The target was Ribonuclease P protein component 4 from a Candidatus Aenigmatarchaeota archaeon.

Target sequence: MSEHFFPSVESIREIAQERMRILFNLAREEFHKNPKRARRYVELIRKISMKNKVRIPLEIRRFICRKCNSLLVPASTLRVRVKEKKYVVYQCLNCGFKRRFQIKTKQKS

Starting nanobody, numbered sequentially along the chain: QVQLVESGGGLVQAGGSLRLSCAASGSIFFLSDLGWYRQAPGKQRELVATIAIFGPTKYADSVKGRFTISRDNAKNTVYLQMNSLKPEDTAVYYCRHTLRTDDGTEDYWGQGTQVTVSS

Modelled complex:
């Protein structure tokens, strides 16, 4: 069964996303030592996503600049500010692309 | 306004295990380094364990090999698995979220959960 099993669509998605997570961890580990290799790992993540038509998991996607595909590392390539305890503003320092998102001011249970 | 909710504390016999959870409200969890601290009566608050945004962990020497910190970014929750508990682990345990910014750090603390280890 396992030796000759053709993966289902769901198994293909799970395998692709696991490979993306592995590549993301490698990119993070290599970022300071070899930024070019870290960038190649990010490019591979995108290629896997496109080839398999699988979304990059949100926890990874948030750390890849949408515009220039730089790995976003806080205090290095990622500038983070908290404004008025209401907003997180973060900016890619490679290309200047900014995003703002709201910190919820009230918690609903 | 970030709300941190600890759970999982209680009374346990020496040698036992507990798992602490700290659920976050709001969207800053994924940008934060996470940690557990503890404070025993009459003592200063001390670091127990940390886990960085991308996964590296650190532990106090007194808990290495017995405690494991982990994070689940999908659930906005940080965990502390505490095994082989000793009476000296008795303390109030606090979770901490640290968001690094240009101007320094923003720290968010939970209310604390009591852990009592009886001999």
């Amino acid at each position: 069964m396992s030796e000759h099993f053709f993966p289902s669509v769901e198994s293909i998605r799970e395998i692709a996303q696991e490979r993306m997570r592995i590549l993301f961890n490698l990119a993070r580990e290599e970022f300071h030592k070899n930024p070019k290799r870290a960038r190649r790992y990010v490019e591979l993540i995108r290629k896997i996503s496109m080839k398999n038509k699988v979304r990059i998991p949100l926890e990874i996607r948030r750390f890849i600049c949408r515009k220039c595909n730089s790995l976003l590392v806080p205090a290095s390539t990622l500038r983070v500010r908290v404004k008025e305890k209401k907003y997180v503003v973060y900016q890619c320092l490679n290309c200047g692309f900014k995003r703002r998102f709201q910190i919820k001011t009230k918690q609903k249970s | 306004q970030v709300q941190l909710v600890e759970s999982g504390g209680g009374l346990v016999q020496a040698g036992g295990s507990l798992r602490l959870s700290c659920a976050a409200s709001g969207s800053i969890f994924f940008l934060s380094d996470l940690g557990w601290y503890r404070q025993a009566p009459g003592k200063q608050r001390e670091l127990v364990a940390t886990i960085a945004i991308f996964g590296p962990t650190k532990y106090a020497d007194s808990v290495k090999g017995r405690f494991t910190i982990s994070r689940d970014n999908a659930k906005n929750t940080v965990y502390l698995q505490m095994n082989s508990l000793k009476p000296e682990d008795t303390a109030v345990y606090y979770c901490r979220h640290t968001l690094r910014t240009d101007d320094g750090t923003e720290d968010y603390w939970g209310q604390g959960t009591q852990v009592t280890v009886s001999s």

Every structure and binding effect described here was computed, not measured.

The first variant changed the binder's P to K at position 56 (CDR2), L to M at 99 and T to D at 101 (both CDR3). P56 had no steady contact, while L99 and T101 rested against target V80. The mutations were predicted to loosen the binder's hold and were dropped. No reliable pose emerged, although a charge beside hydrophobic V80 may have been unwelcome.

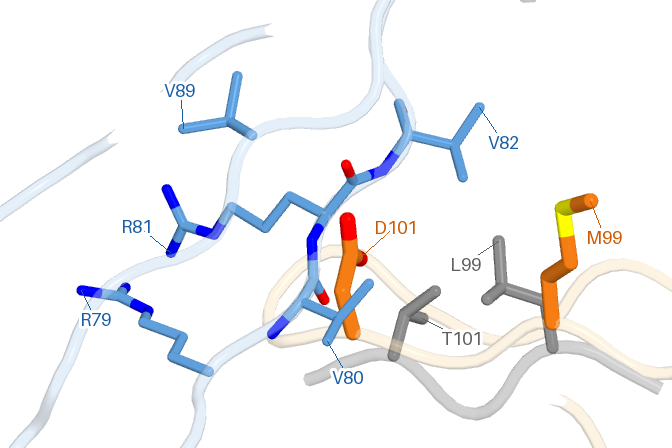
T101D and L99M overlaid on the earlier pose near target R79, V80 and R81, with old side chains gray, new ones orange and target residues blue. The close-ups each come from a single predicted structure, whose polar contacts are dashed; the text counts only contacts that most of the models share.

Next came F to L at position 30 and L to F at 31 (both CDR1), with F to H at 54 (CDR2). All the old residues touched target F63, with F30 also reaching R62 and F101, and F54 reaching F24, R28, V73 and P74. Carrying these mutations, the binder was predicted to bind worse than the starting design. Its placement was uncertain, perhaps because polar histidine suited that largely hydrophobic patch poorly.

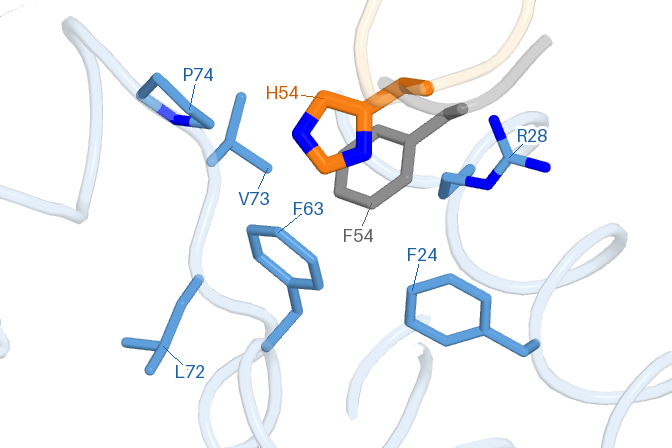
F54H among target F24, R28, F63 and P74.

The starting design then received F to V at position 30, which lay against target R62, F63 and F101, and E to L at 106 (CDR3), which grazed target V82. This variant was predicted to bind more strongly and became the best design so far. The pose shifted: V30 met target L58, L106 brushed V82 and I103, and binder N73 reached target E59, though binder D102 lost its salt bridge to target R79. The smaller valine may have let CDR1 settle differently, but neither mutation was tested alone.

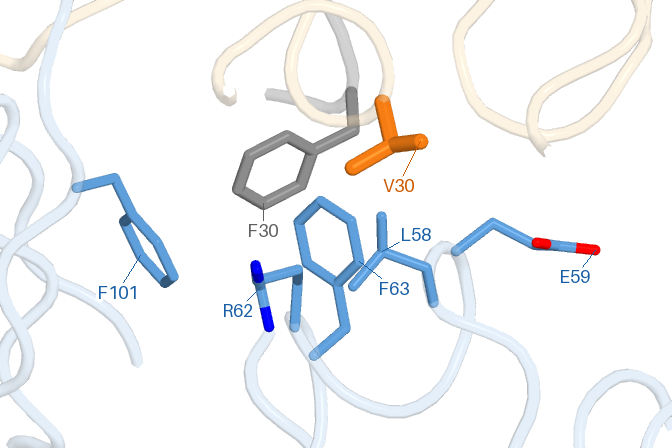
F30V near target L58, E59, R62 and F63.

The following variant combined F to V at position 54, L to V at 99 and D to F at 102 (CDR3). F54 had contacted target F24, R28 and F63, L99 touched V88, and D102 lay along R79 and hydrogen-bonded to the V80 backbone. The binder was expected to bind far less avidly than the best design so far. It could not be placed reliably, possibly because valine covered too little of the surface beneath F54.

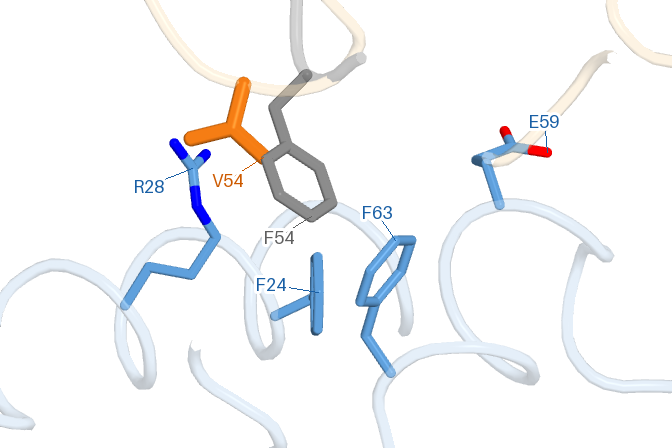
F54V overlaid on the earlier pose near target F24, R28 and F63.

Another variant made G to D at position 26 and S to Y at 27 (both CDR1), with D to N at 103 (CDR3). G26 and S27 had hydrogen-bonded to target T105 and Q102 respectively, while D103 skimmed V80 and R81. The mutations compromised predicted affinity and were discarded. In a shifted pose, N103 bonded to the target's V82 backbone, but D26 only grazed K104 and Y27 found no steady partner. Losing those CDR1 hydrogen bonds probably outweighed the gain.

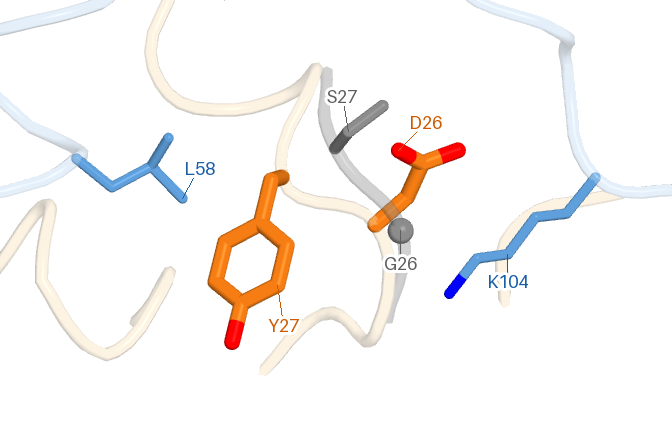
S27Y and G26D near target L58 and K104, with the old binder overlaid on the new pose.

G to K at position 26 and S to A at 27 altered the same hydrogen-bonding pair, this time with D to S at 102, which sat against target R79 and V80. For this binder, the combination was predicted to hinder binding. The pose moved, leaving K26 without a steady contact and A27 against target V88, F101 and Y90, while S102 kept its backbone bond to V80. Alanine's inability to form a side-chain hydrogen bond may have contributed.

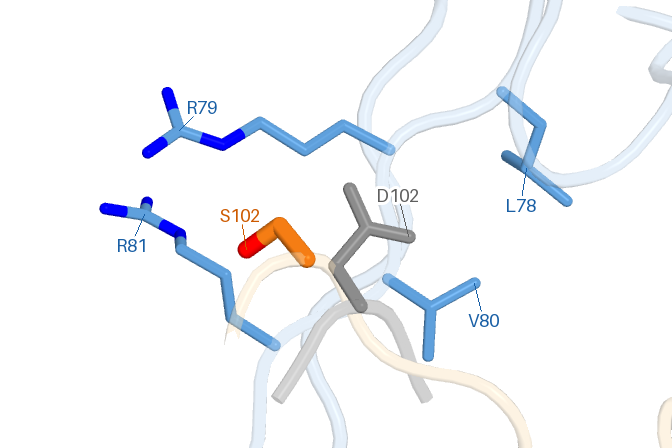
D102S beside target L78, R79, V80 and R81.

The next mutations were S to N at position 27, L to D at 31 and D to E at 103. S27 had bonded to the target's Q102 backbone, L31 leaned on R62, Y90 and F101, and D103 hardly reached V80 and R81. The modelled hold became far tighter, making this the best design so far. N27 hydrogen-bonded to the target's Q102 and K104 backbone and, through its own backbone, to R62. D31 formed a salt bridge with target R62 and a hydrogen bond with Y90, E103 paired with R81, and binder D102 regained its bridge to R79. Matching acids to the target's arginines probably helped, as did the added backbone bonding.

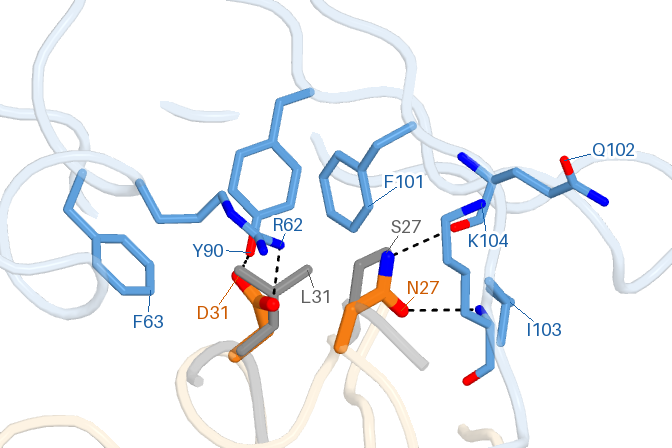
L31D and S27N among target R62, Y90, Q102 and K104.

P to R at position 56 replaced a residue with no steady target contact. Carrying it, the binder was predicted to bind better, and this became the best design so far. R56 made no steady contact either, so any effect was presumably indirect. Elsewhere, binder N27 gained a backbone bond with target I103 while easing off K104, and binder D31 reached target F101.

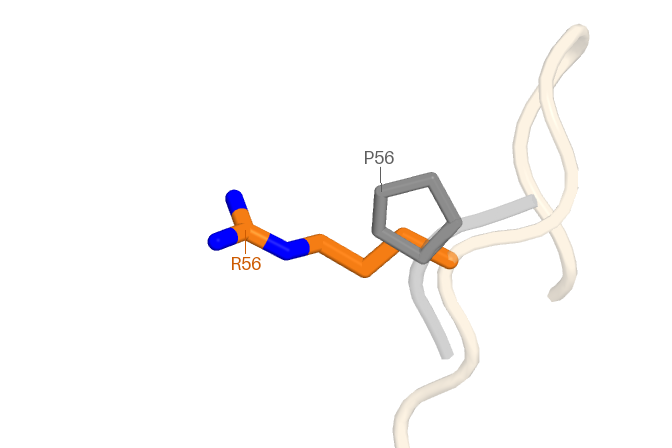
P56R, with no target residue close enough to be drawn.

A further variant made G to V at position 26, V to A at 30 and R to K at 100 (CDR3). G26 had skimmed target I103 to T105, V30 touched L58 and E59, and R100 grazed V80. It was predicted to bind far less strongly than the best design so far. V26 met target T105 and K100 still grazed V80, but A30 no longer reached L58, and CDR1's backbone bonds rearranged. Lost hydrophobic contact or reduced flexibility at position 26 could have been responsible.

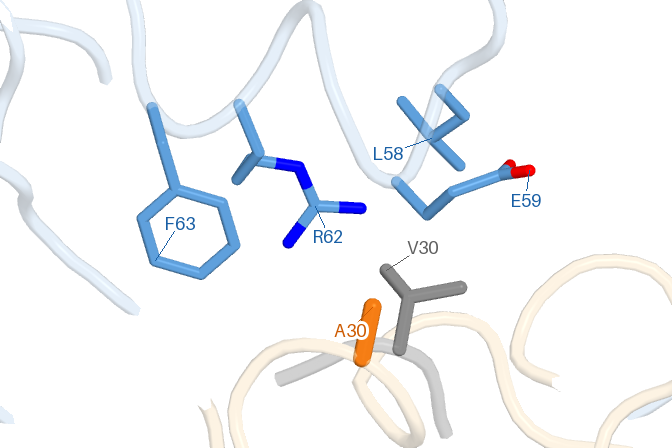
V30A near target L58, E59, R62 and F63.

N to S at position 27 and D to L at 31 restored the starting residues, alongside T to Y at 101. N27 had bonded to target R62 and Q102 through K104, D31 to R62 and Y90, and T101 touched V80. This binder was expected to bind far less avidly than the best design so far. S27 kept only the bond to target Q102, L31 made only nonpolar contacts, and Y101 spread onto V82. Extra packing apparently could not replace the polar network.

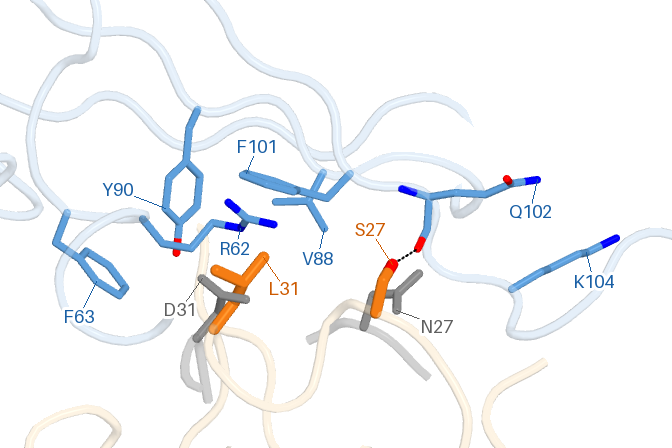
D31L and N27S among target R62, Y90, F101 and Q102.

N to H at position 27 altered only the residue bonded to target R62 and the Q102 to K104 backbone. The mutation severely compromised predicted affinity and was dropped. H27 lay against target F101, Q102 and I103 without any of those hydrogen bonds, suggesting that the ring could not reproduce the geometry of asparagine's small amide.

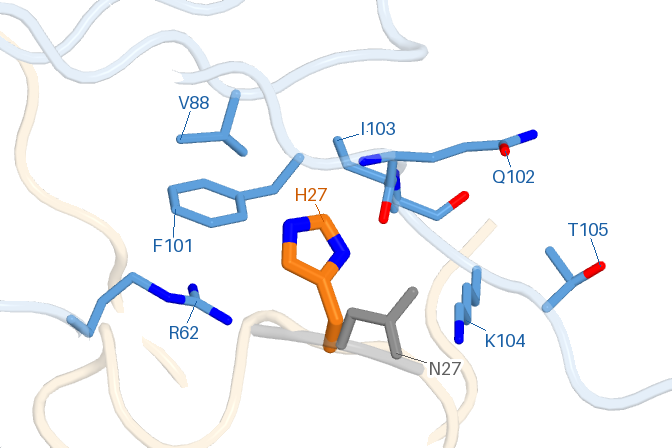
N27H beside target F101, Q102, I103 and K104.

D to N at position 31, F to Y at 54 and E to G at 103 followed. D31 and E103 had formed salt bridges with target R62 and R81, and F54 rested on F24, R28 and F63. The set was predicted to hinder binding greatly. In a shifted pose, N31 kept the bond to target Y90, but both bridges vanished, and Y54 left F24 and F63 while meeting P74. Either the lost charges or the displaced ring could have been costly.

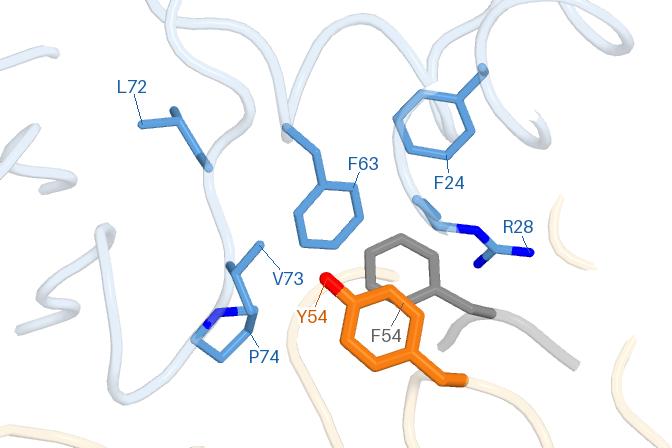
F54Y near target F24, R28, F63 and P74.

L to F at position 106 changed a side chain resting on target V82. It left the predicted hold about as it was, and leucine was retained. F106 touched the same valine, so the larger ring seemed to add nothing.

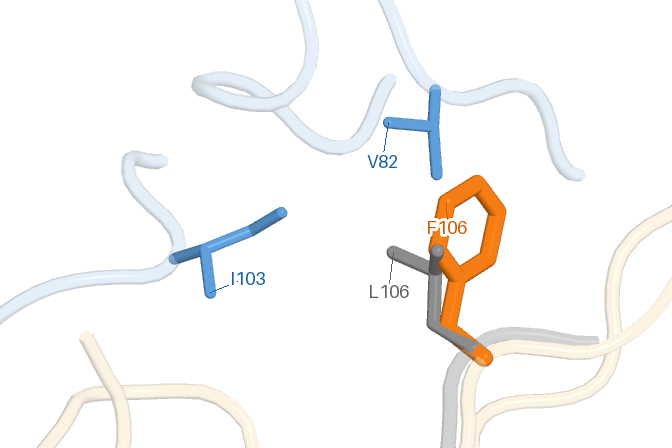
L106F beside target V82 and I103.

V to W at position 30 and F to W at 54 enlarged the residues facing target L58 and E59, and F24, R28 and F63, respectively. Carrying both, the binder was predicted to bind far worse than the best design so far. No dependable pose was found, and one or both tryptophans may have been too bulky.

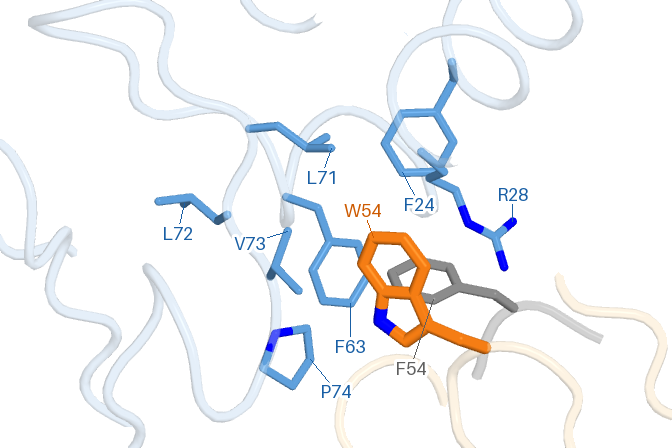
F54W among target F24, R28, F63 and P74.

D to E at position 31 lengthened the acid that bonded to target R62 and Y90 and touched F101. This variant was predicted to bind far less strongly than the best design so far. E31 kept both bonds but lost contact with target F101, and binder N27 lost its backbone bond to target I103. The extra methylene probably nudged CDR1 out of place, so charge alone seemed insufficient.

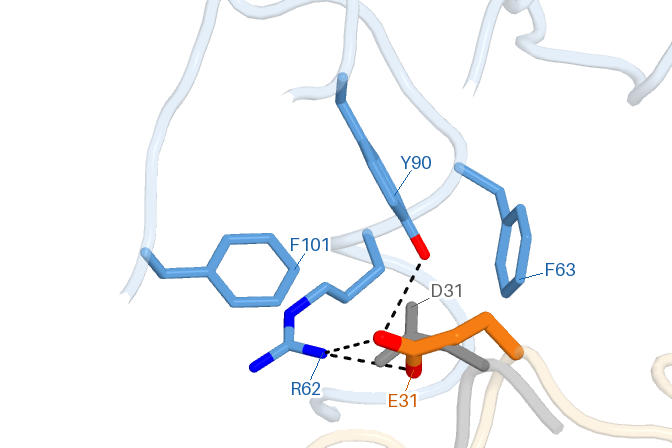
D31E among target R62, F63, Y90 and F101.

Another variant combined I to Y at position 28 (CDR1), V to R at 30 and I to Y at 53 (CDR2). I28 had touched target F101 and I103, V30 met L58 and E59, and I53 met F63 and P74. The binder was expected to bind far less avidly than the best design so far. Its pose was unreliable, plausibly because larger, more polar side chains crowded these mostly hydrophobic sites.

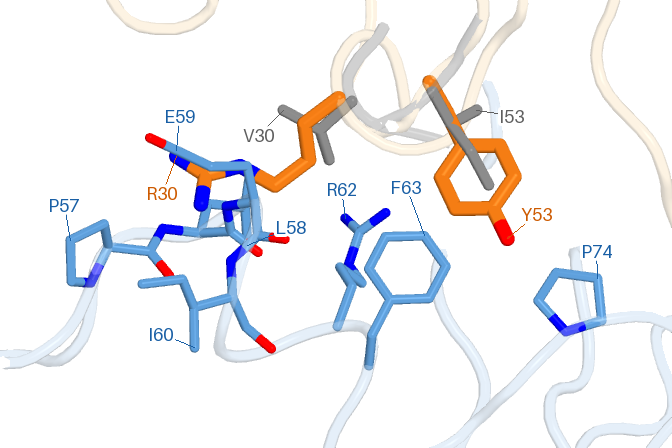
I53Y and V30R overlaid on the earlier pose near target L58, E59, F63 and P74.

D to S at position 102 was then tried alone, where the aspartate had a salt bridge to target R79 and a backbone bond with V80. The mutation roughly spared predicted affinity but was not adopted. S102 kept the backbone bond and added a side-chain bond to the same V80 backbone, which may have offset the lost bridge.

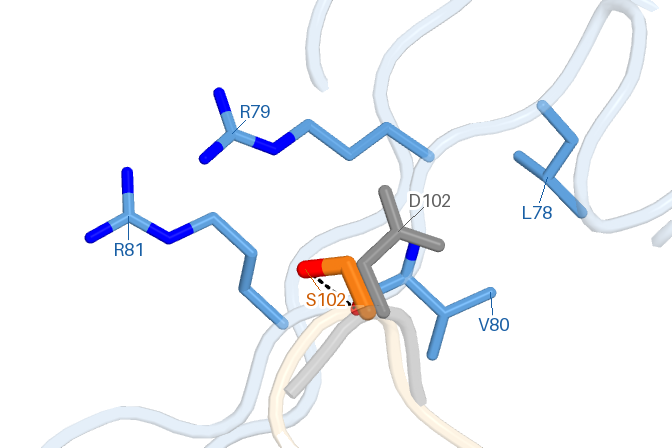
D102S near target R79, V80 and R81.

G to L at position 26 came with I to P at 28. G26 had brushed target I103 to T105, and I28 lay against F101 and I103. The pair was predicted to hinder binding greatly and was dropped. L26 met target K104 and T105, but P28 only grazed I103, and binder N27 lost its bond to target R62. Replacing flexible glycine and inserting rigid proline may have distorted the loop.

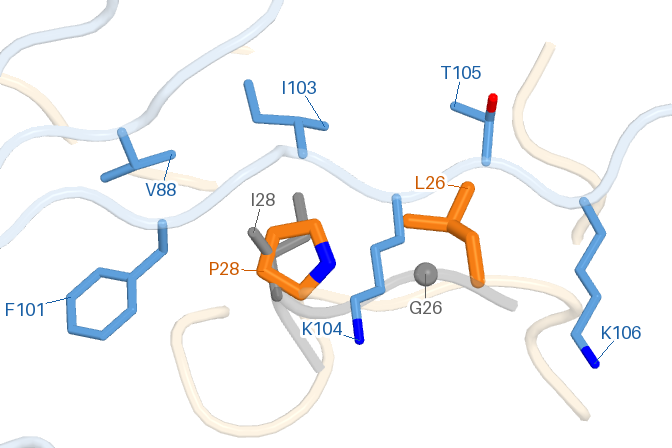
G26L and I28P near target F101, I103, K104 and T105.

The best design overall carried S to N at position 27, F to V at 30, L to D at 31, P to R at 56, D to E at 103 and E to L at 106. It was predicted to bind far better than the start, with a confidently modelled interface.

Final sequence: QVQLVESGGGLVQAGGSLRLSCAASGNIFVDSDLGWYRQAPGKQRELVATIAIFGRTKYADSVKGRFTISRDNAKNTVYLQMNSLKPEDTAVYYCRHTLRTDEGTLDYWGQGTQVTVSS

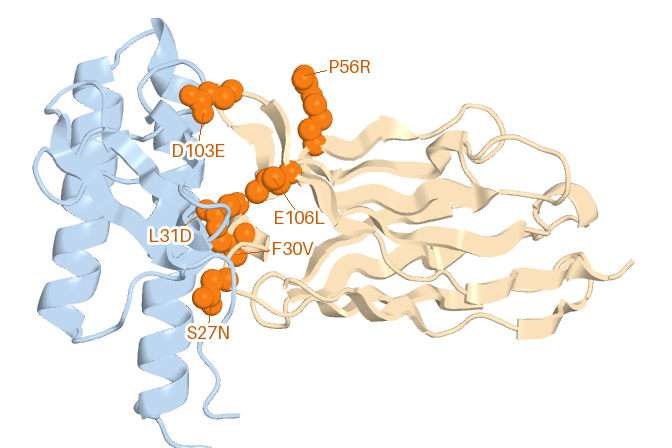
The final complex, with the target pale blue, the binder pale orange and side chains that differ from the start as orange spheres.

Above all, the predictions favored a precise polar fit in CDR1: binder N27 bonding to the target's Q102 to K104 backbone, and binder D31 engaging target R62 and Y90. Even histidine at 27 or glutamate at 31 was strongly disfavored on its own. Around these, the preferred design had hydrophobic binder residues, with I28 on target F101 and I103, V30 on L58, I53 on F63 and P74, and F54 on F24, R28 and F63.

In CDR3, the predictions favored an acid at binder position 103 facing target R81, though it was never tested alone, and tolerated aspartate or serine at 102 and leucine or phenylalanine at 106. Arginine at 56 helped without a steady contact. Changes to avoid, on the weaker evidence of combined mutations, were replacing binder G26, I28 or F54 and putting bulky side chains at 30 or 53.